# Design review: a minibinder against a DUF3299 domain-containing protein

The target is a DUF3299 domain-containing protein from Flavobacteriaceae.

Target sequence: MHKIAFLILFFIVTKFNLFSQEKLTWHDLADVKFYNVYSVKYDDIFLKPRFGPIIKSYQGAQIRIRGYFLDFSIEEDEFFIVSKNPRSSCFFCGAAGPESIVEVVFKQNPKFKTDQIVEVTGVLELNTDDVDHCNYILKEATGRLIN

Starting binder sequence: DELERQYVSVRRLIAEQKALQKELGVADNTSHIAGRSAEKLVRKYDKVAAKGGGLDDPDARALLREKFYMVETLLLQQVALLRAQVAAKRAAAQ

The predicted pose of the binder on its target:
């Protein structure tokens, strides 16, 4: 009797966790180290991420993060970033390293402007091998403006 | 003309970033992507400029100024960091 109730509770708890979203901070994204790797495609050496165990545990999870919206899109070539730092106040985009930037692929085109503070929710992808994309990517993302 | 200053500045910063990265012998994904995005923006400027009076369109100018301000700001920070890293590497080699 208790074993059946325990199994049912365990099953319910595990299903609930599958639909939970986790609020992440830029400190959580700093759980990464970098090392040199040769890229044949570009005939150059790139810094490849070695993700730590904390951030690895969120691979494929639905997460949300708050930051400054950067719109690098040019016409139909869409490219959206959520940054730890604003463009105008500290120029740390890229300066704090690749861990301070998240590439965002939205479900529907956002109506945000550069330097607005947004909260984005999406599925976290940790990118180690594709030098043409950021190390952190949120897919199937949605967002909201923060006042 | 602020837009033309931004355009010239971004072209110079792209070239300097590439030279500094070659001297360091290493790049990262964000710096690489930012450089490619800056190159796309320069090509967009060149395309608009090639049309007679294209750069006189106030909507096109406003959009280009916004994009160039963002890209120049990013490249200035990246180049400043690369300059410091190259200086440290040169000092260590002596």
């Amino acid at each position: 009797m208790h074993k059946i109730a325990f199994l049912i509770l365990f099953f319910i708890v595990t299903k609930f966790n599958l639909f939970s979203q986790e609020k992440l901070t830029w400190h959580d994204l700093a759980d990464v180290k970098f090392y040199n790797v040769y890229s044949v495609k570009y005939d150059d050496i790139f810094l490849k991420p070695r993700f730590g165990p904390i951030i690895k545990s969120y691979q494929g999870a639905q997460i949300r993060i708050r930051g400054y919206f950067l719109d690098f899109s040019i016409e139909e070539d869409e490219f959206f970033i959520v940054s730890k730092n604003p463009r105008s106040s500290c120029f740390f985009c890229g300066a704090a390293g690749p861990e301070s930037i998240v590439e965002v692929v939205f479900k529907q085109n956002p109506k945000f402007k550069t330097d607005q503070i947004v909260e984005v929710t999406g599925v976290l992808e940790l990118n180690t091998d594709d030098v043409d994309h950021c190390n952190y990517i949120l897919k199937e993302a949605t967002g909201r403006l923060i006042n | 003309d602020e837009l033309e200053r931004q355009y010239v500045s971004v072209r110079r910063l792209i070239a300097e970033q590439k030279a500094l990265q070659k001297e360091l012998g290493v790049a990262d994904n964000t710096s690489h992507i930012a450089g490619r995005s800056a190159e796309k923006l320069v090509r967009k400027y060149d395309k608009v400029a090639a049309k007679g009076g294209g750069l006189d369109d106030p909507d096109a100018r406003a959009l280009l100024r916004e994009k160039f301000y963002m890209v120049e700001t990013l490249l200035l920070q990246q180049v400043a960091l690369l300059r410091a890293q190259v200086a440290a590497k040169r000092a260590a080699a002596q």

All structures here are computer models, and every effect on binding is predicted by scoring them, not measured.

## Step 1: E66T+L74V

In the binder's third helix, E66 grazes target R87, and L74 rests on target F72 and C93. The variant is far inferior by the score, so the start remains the running best. The binder cannot be placed reliably. Shorter, β-branched side chains may both cover less of the target and weaken the helix.

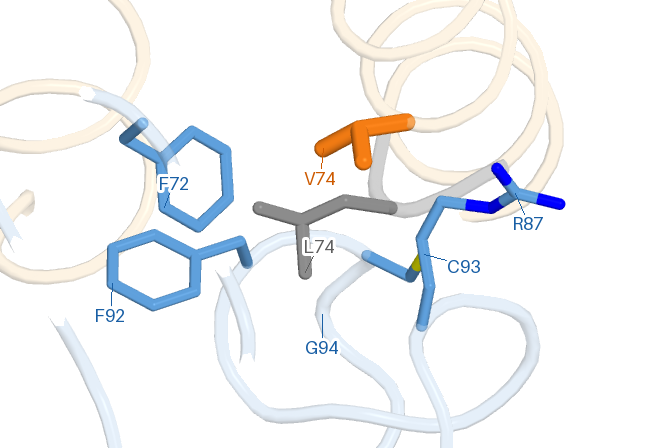
Binder L74V near target F72, R87, F92 and C93, with the old side chain gray, the new one orange and target residues blue. Throughout, dashed lines are the polar contacts of just the one model drawn; the text goes by what most predictions agree on, which may be fewer bonds.

## Step 2: D28E+K67A

Binder loop residue D28 touches target L47 and P98. K67, in helix 3, forms a salt bridge with target D71 and hydrogen bonds to the backbone of D71 and S73. This pair is also far inferior and is dropped. No dependable binding mode emerges. Alanine cannot make the lysine's polar links, a plausible cause, though D28E may contribute.

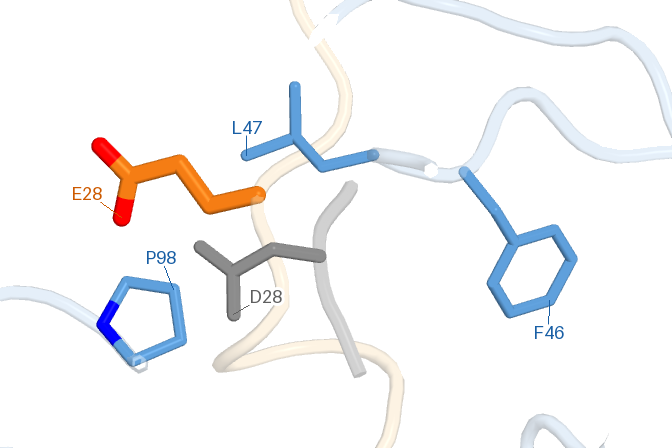
Binder D28E beside target F46, L47 and P98.

## Step 3: A27M+T73E

In the binder loop, A27 pairs its backbone with target I45 and L47 and touches F46; helix 3's T73 meets target R87. The score is essentially level, and the running best stays. M27 keeps the same contacts, probably because backbone pairing depends little on the side chain. E73 only brushes R87 and forms no salt bridge.

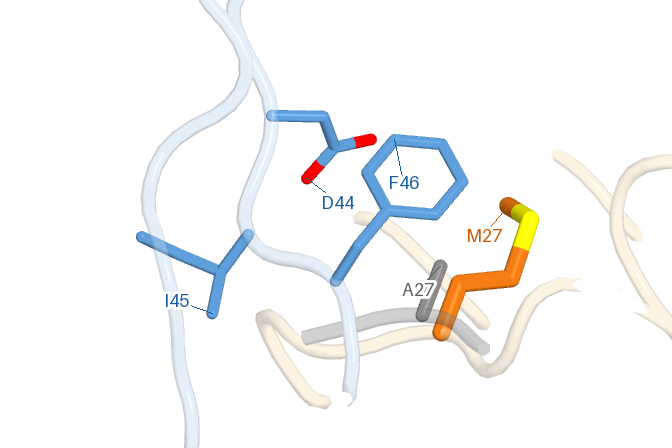
Binder A27M beside target D44, I45 and F46.

## Step 4: V26W+H32V

Binder loop residue V26 touches target L47. H32, in helix 2, sits among target Y42, F46 and V131 and hydrogen bonds to D132. By the score, the result is far inferior and is discarded. Its placement is too uncertain to read contacts. Tryptophan may crowd the loop, and valine cannot supply histidine's hydrogen bond.

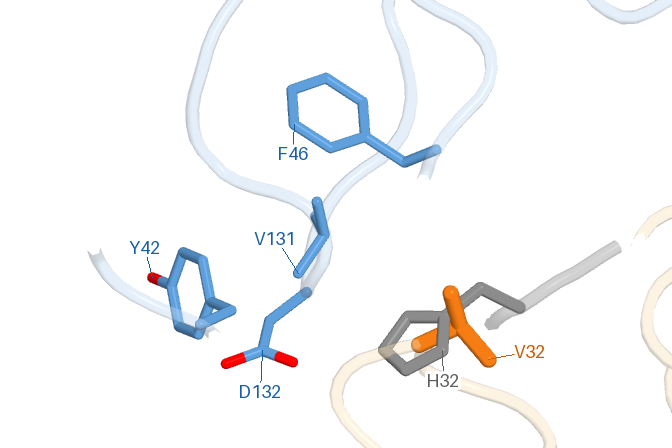
Binder H32V among target Y42, F46, V131 and D132.

## Step 5: K40G+L41S

On binder helix 2, K40 forms a salt bridge with target D77, and L41 lies against target I74. The variant scores as far inferior, leaving the start in place. The model finds no trustworthy arrangement. The mutations remove a charge and a hydrophobic side chain together, and glycine may also loosen the helix.

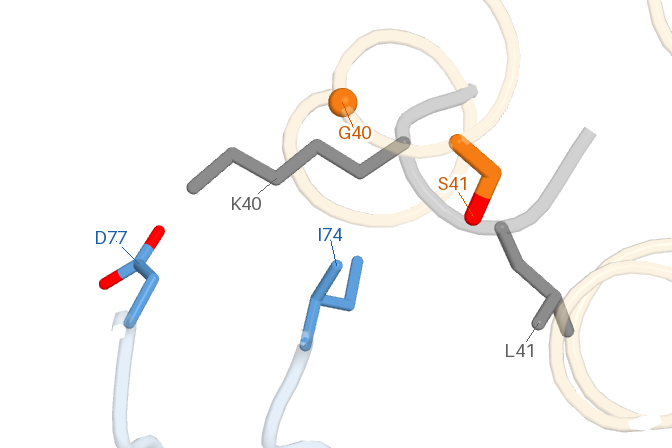
Binder K40G+L41S opposite target I74 and D77.

## Step 6: K44Y+M70L

Binder K44, in helix 2, touches target I74 and forms a salt bridge with E75. M70, in helix 3, contacts target D71, F72, R87 and T114. The pair is far superior by the score and becomes the running best.

Y44 lies against I74 and E75, while binder K47 takes over the salt bridge. Binder L70 keeps methionine's partners except D71, and binder T30 and I33 reach target F91. The gain may come from adding an aromatic surface while preserving the charge pairing, but neither mutation is tested alone.

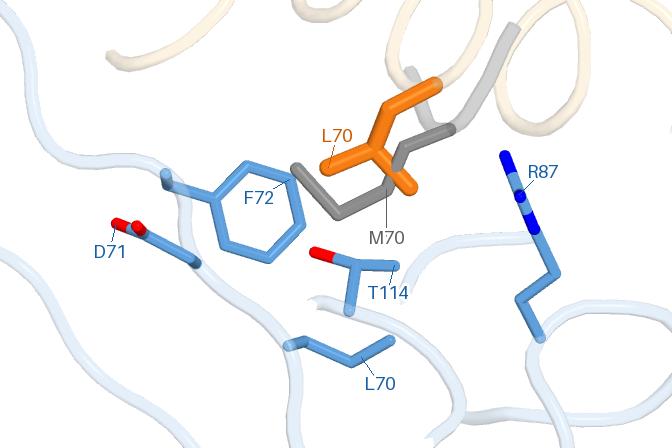
Binder M70L near target D71, F72, R87 and T114.

## Step 7: N29H+L70F

Binder N29, in helix 2, touches target F46 and L47 and hydrogen bonds to the L47 backbone. Binder L70 meets target F72, R87 and T114. The variant is inferior by the score and is not kept. H29 touches target L47 and F91 without the hydrogen bond. F70 adds the target's own L70, but neighbouring binder Y69 and L74 lose target R87 and F92, respectively. The missing bond or the ring's bulk could be responsible.

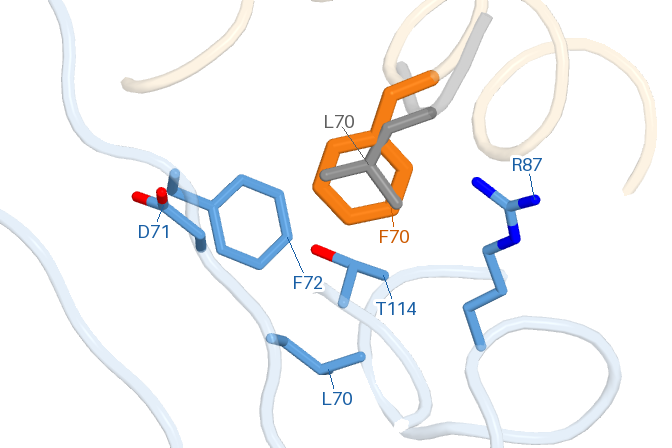
Binder L70F near target L70, F72, R87 and T114.

## Step 8: K40W+Q77S

Binder K40 pairs with target D77, and Q77, in helix 3, lies against target S88 and C93. The score puts this variant far inferior to the running best, which stands. Neither new residue holds a consistent contact, and the binder shifts, separating its R36 from target D132 and its L41 from target I74. As in step 5, losing the K40 salt bridge may matter, though again it is not isolated.

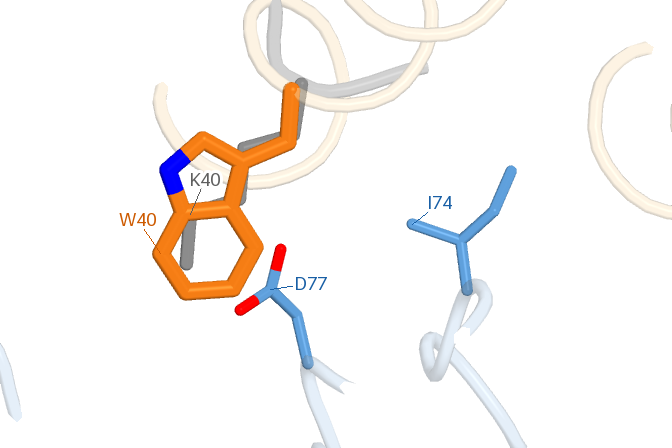
Binder K40W near target I74 and D77.

## Step 9: A27I+Q78D

Binder A27 lies along target I45, F46 and L47. Q78, in helix 3, touches target C93 and shares a backbone hydrogen bond with it. This design is far superior by the score, and both mutations carry forward.

I27 contacts target D44 and F46 and pairs its backbone with I45 and L47, while binder V26 and D28 gain contacts on that strand. D78 rests against target F92. Isoleucine favors an extended backbone and may steady the loop, although D78's share is unknown.

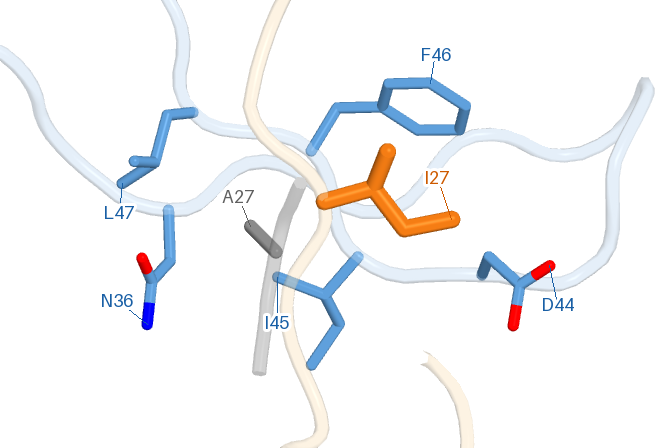
Binder A27I along target D44, I45, F46 and L47.

## Step 10: V26A+I33L

Binder V26 covers target I45, F46 and L47; I33, in helix 2, meets target F79, D132 and H133. The pair proves inferior by the score and is set aside. A26 loses F46. L33 adds target C134, but binder T30 and A34 lose target F92. Thinner loop packing or a nudge to helix 2 may outweigh the added contact.

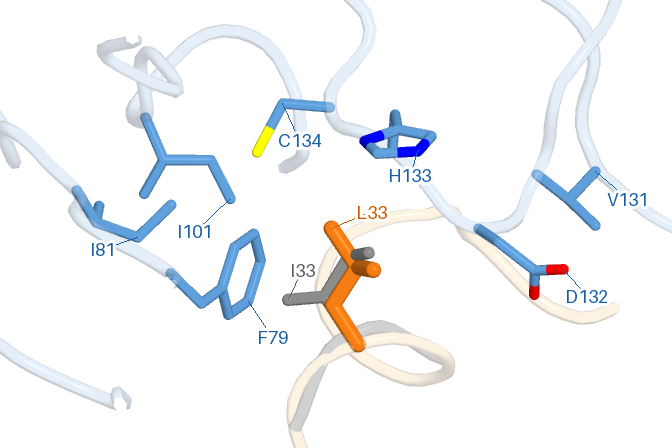
Binder I33L among target F79, D132, H133 and C134.

## Step 11: I27M+A34E

Binder I27 holds the target strand from D44 to L47, and A34, in helix 2, touches target F92. The variant is inferior by the score, so the running best is unchanged. M27 retains isoleucine's contacts, whereas E34 has no stable partner and binder T30 also loses F92. Glutamate may suit this aromatic patch poorly, or flexible methionine may brace the loop less well.

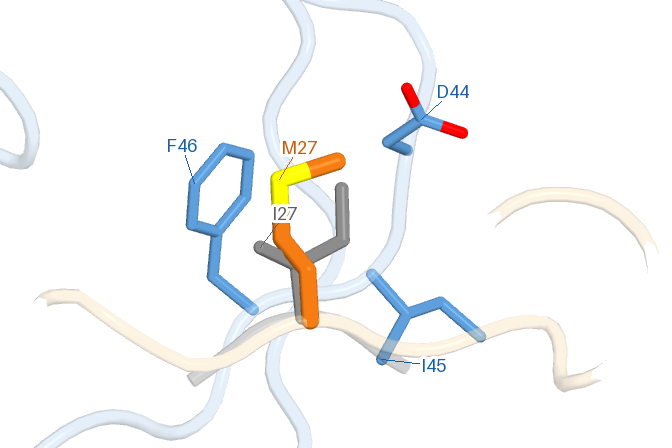
Binder I27M beside target D44, I45 and F46.

## Step 12: N29M+L74R

Binder N29 now touches target P98, C134 and N135 and hydrogen bonds to the backbone of H133 and N135. Binder L74 sits among target F72, R87, F91 and F92. The result is far inferior by the score and is rejected. M29 moves to target K48 and V131, without hydrogen bonds. R74 bonds to the F91 backbone but gives up F72 and R87, perhaps repelled by the latter's charge. Either loss could explain the drop.

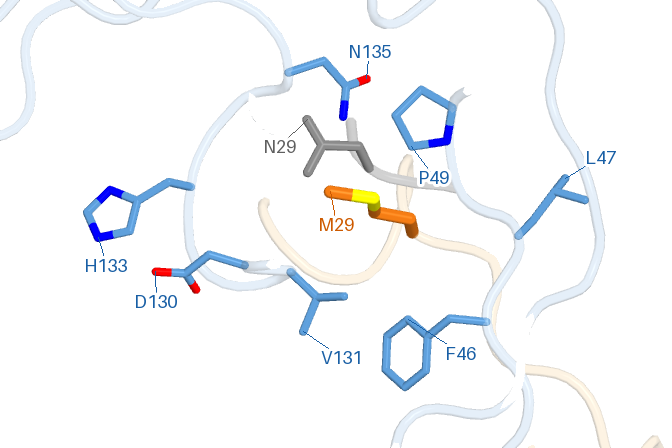
Binder N29M near target F46, L47, V131, H133 and N135.

## Step 13: A34I+Y69D

Binder A34 touches target F92, and Y69, in helix 3, leans on target R87. The pair is superior by the score and becomes the running best. I34 only skims target F91 and F92, D69 makes a backbone-mediated hydrogen bond with R87, and binder Q77 trades target C90 for S89 and F92. A negative charge near R87 may help, though no salt bridge appears and the contacts explain the gain only partly.

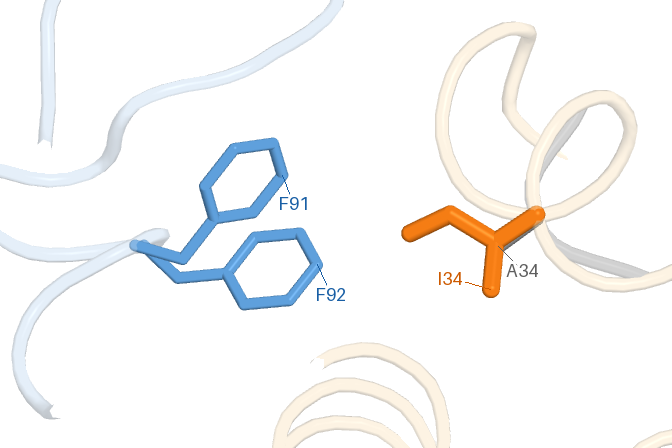
Binder A34I beside target F91 and F92.

## Step 14: Q21N+L41V

Binder Q21, in helix 1, has no lasting contact with the target, while L41 touches target I74. The score is about even, and neither mutation is adopted. N21 stays off the interface and V41 loses I74. New packing of binder K40 and K47 against target D77 and E75 may compensate, or the leucine contact may matter little.

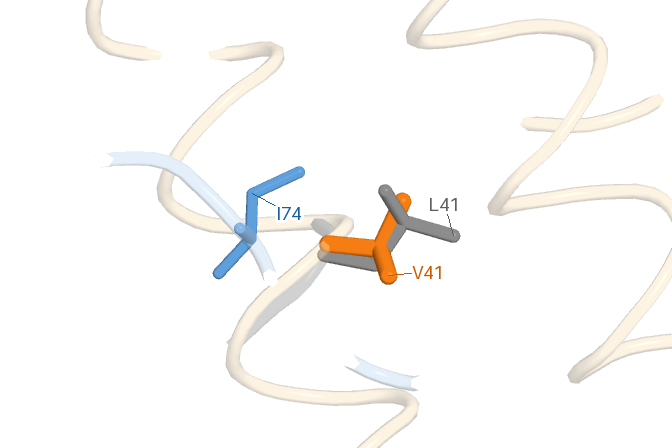
Binder L41V opposite target I74.

## Step 15: H32Y+L74F

Binder H32 contacts target Y42, F46 and V131 and hydrogen bonds to D132; binder L74 meets target F72, R87 and F91. By the score, the variant is inferior and is not retained. Y32 loses Y42 and the hydrogen bond, F74 exchanges F91 for target L70, and binder K22 loses its salt bridge to target D44. The larger rings may fit these sites less well.

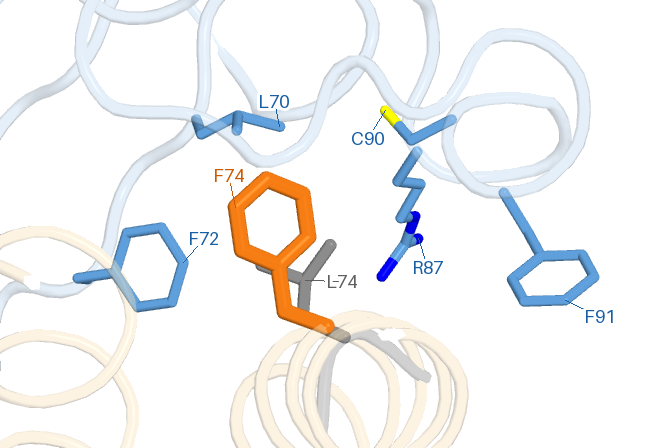
Binder L74F near target L70, F72, R87 and F91.

## The resulting design

The best design overall comes from step 13 and carries A27I+A34I+K44Y+Y69D+M70L+Q78D. It is far superior to the start by the score, and its interface is predicted with confidence.

Final binder sequence: DELERQYVSVRRLIAEQKALQKELGVIDNTSHIIGRSAEKLVRYYDKVAAKGGGLDDPDARALLREKFDLVETLLLQDVALLRAQVAAKRAAAQ

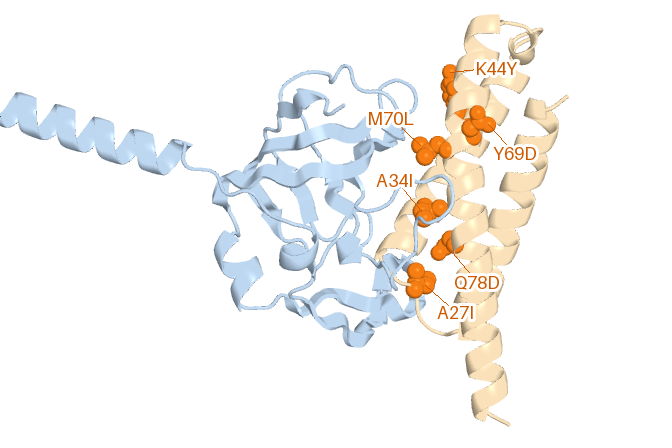
The final complex, with the target pale blue, the binder pale orange and side chains that differ from the start as orange spheres.

## What this target wants from a binder

The predictions favor a binder loop that pairs its backbone with the target strand at I45 and L47, with β-branched hydrophobic residues at binder positions 26 and 27.

On binder helix 2, they favor specific polar side chains: N29 for the target backbone around H133, H32 and R36 for target D132, K40 for target D77, and K47 for target E75. Between these, binder I33 covers target F79 and binder Y44 covers target I74. Position 34, near target F92, fares best when nonpolar.

On binder helix 3, they favor leucines at 70 and 74 against target F72 and R87, and a lysine at 67 for target D71. Binder Q77 bonds to the target backbone at R87 and F91, and aspartates are accommodated at 69 and 78.

The predictions disfavor removing the binder lysines at 40 or 67, giving up the hydrogen bonds at 29 or 32, placing phenylalanine at 70 or 74, charging 34 or 74, shortening 74 or 77, and making 26 much larger or smaller. Because the mutations all come in pairs, each single-position preference is an inference, firmest where different substitutions agree.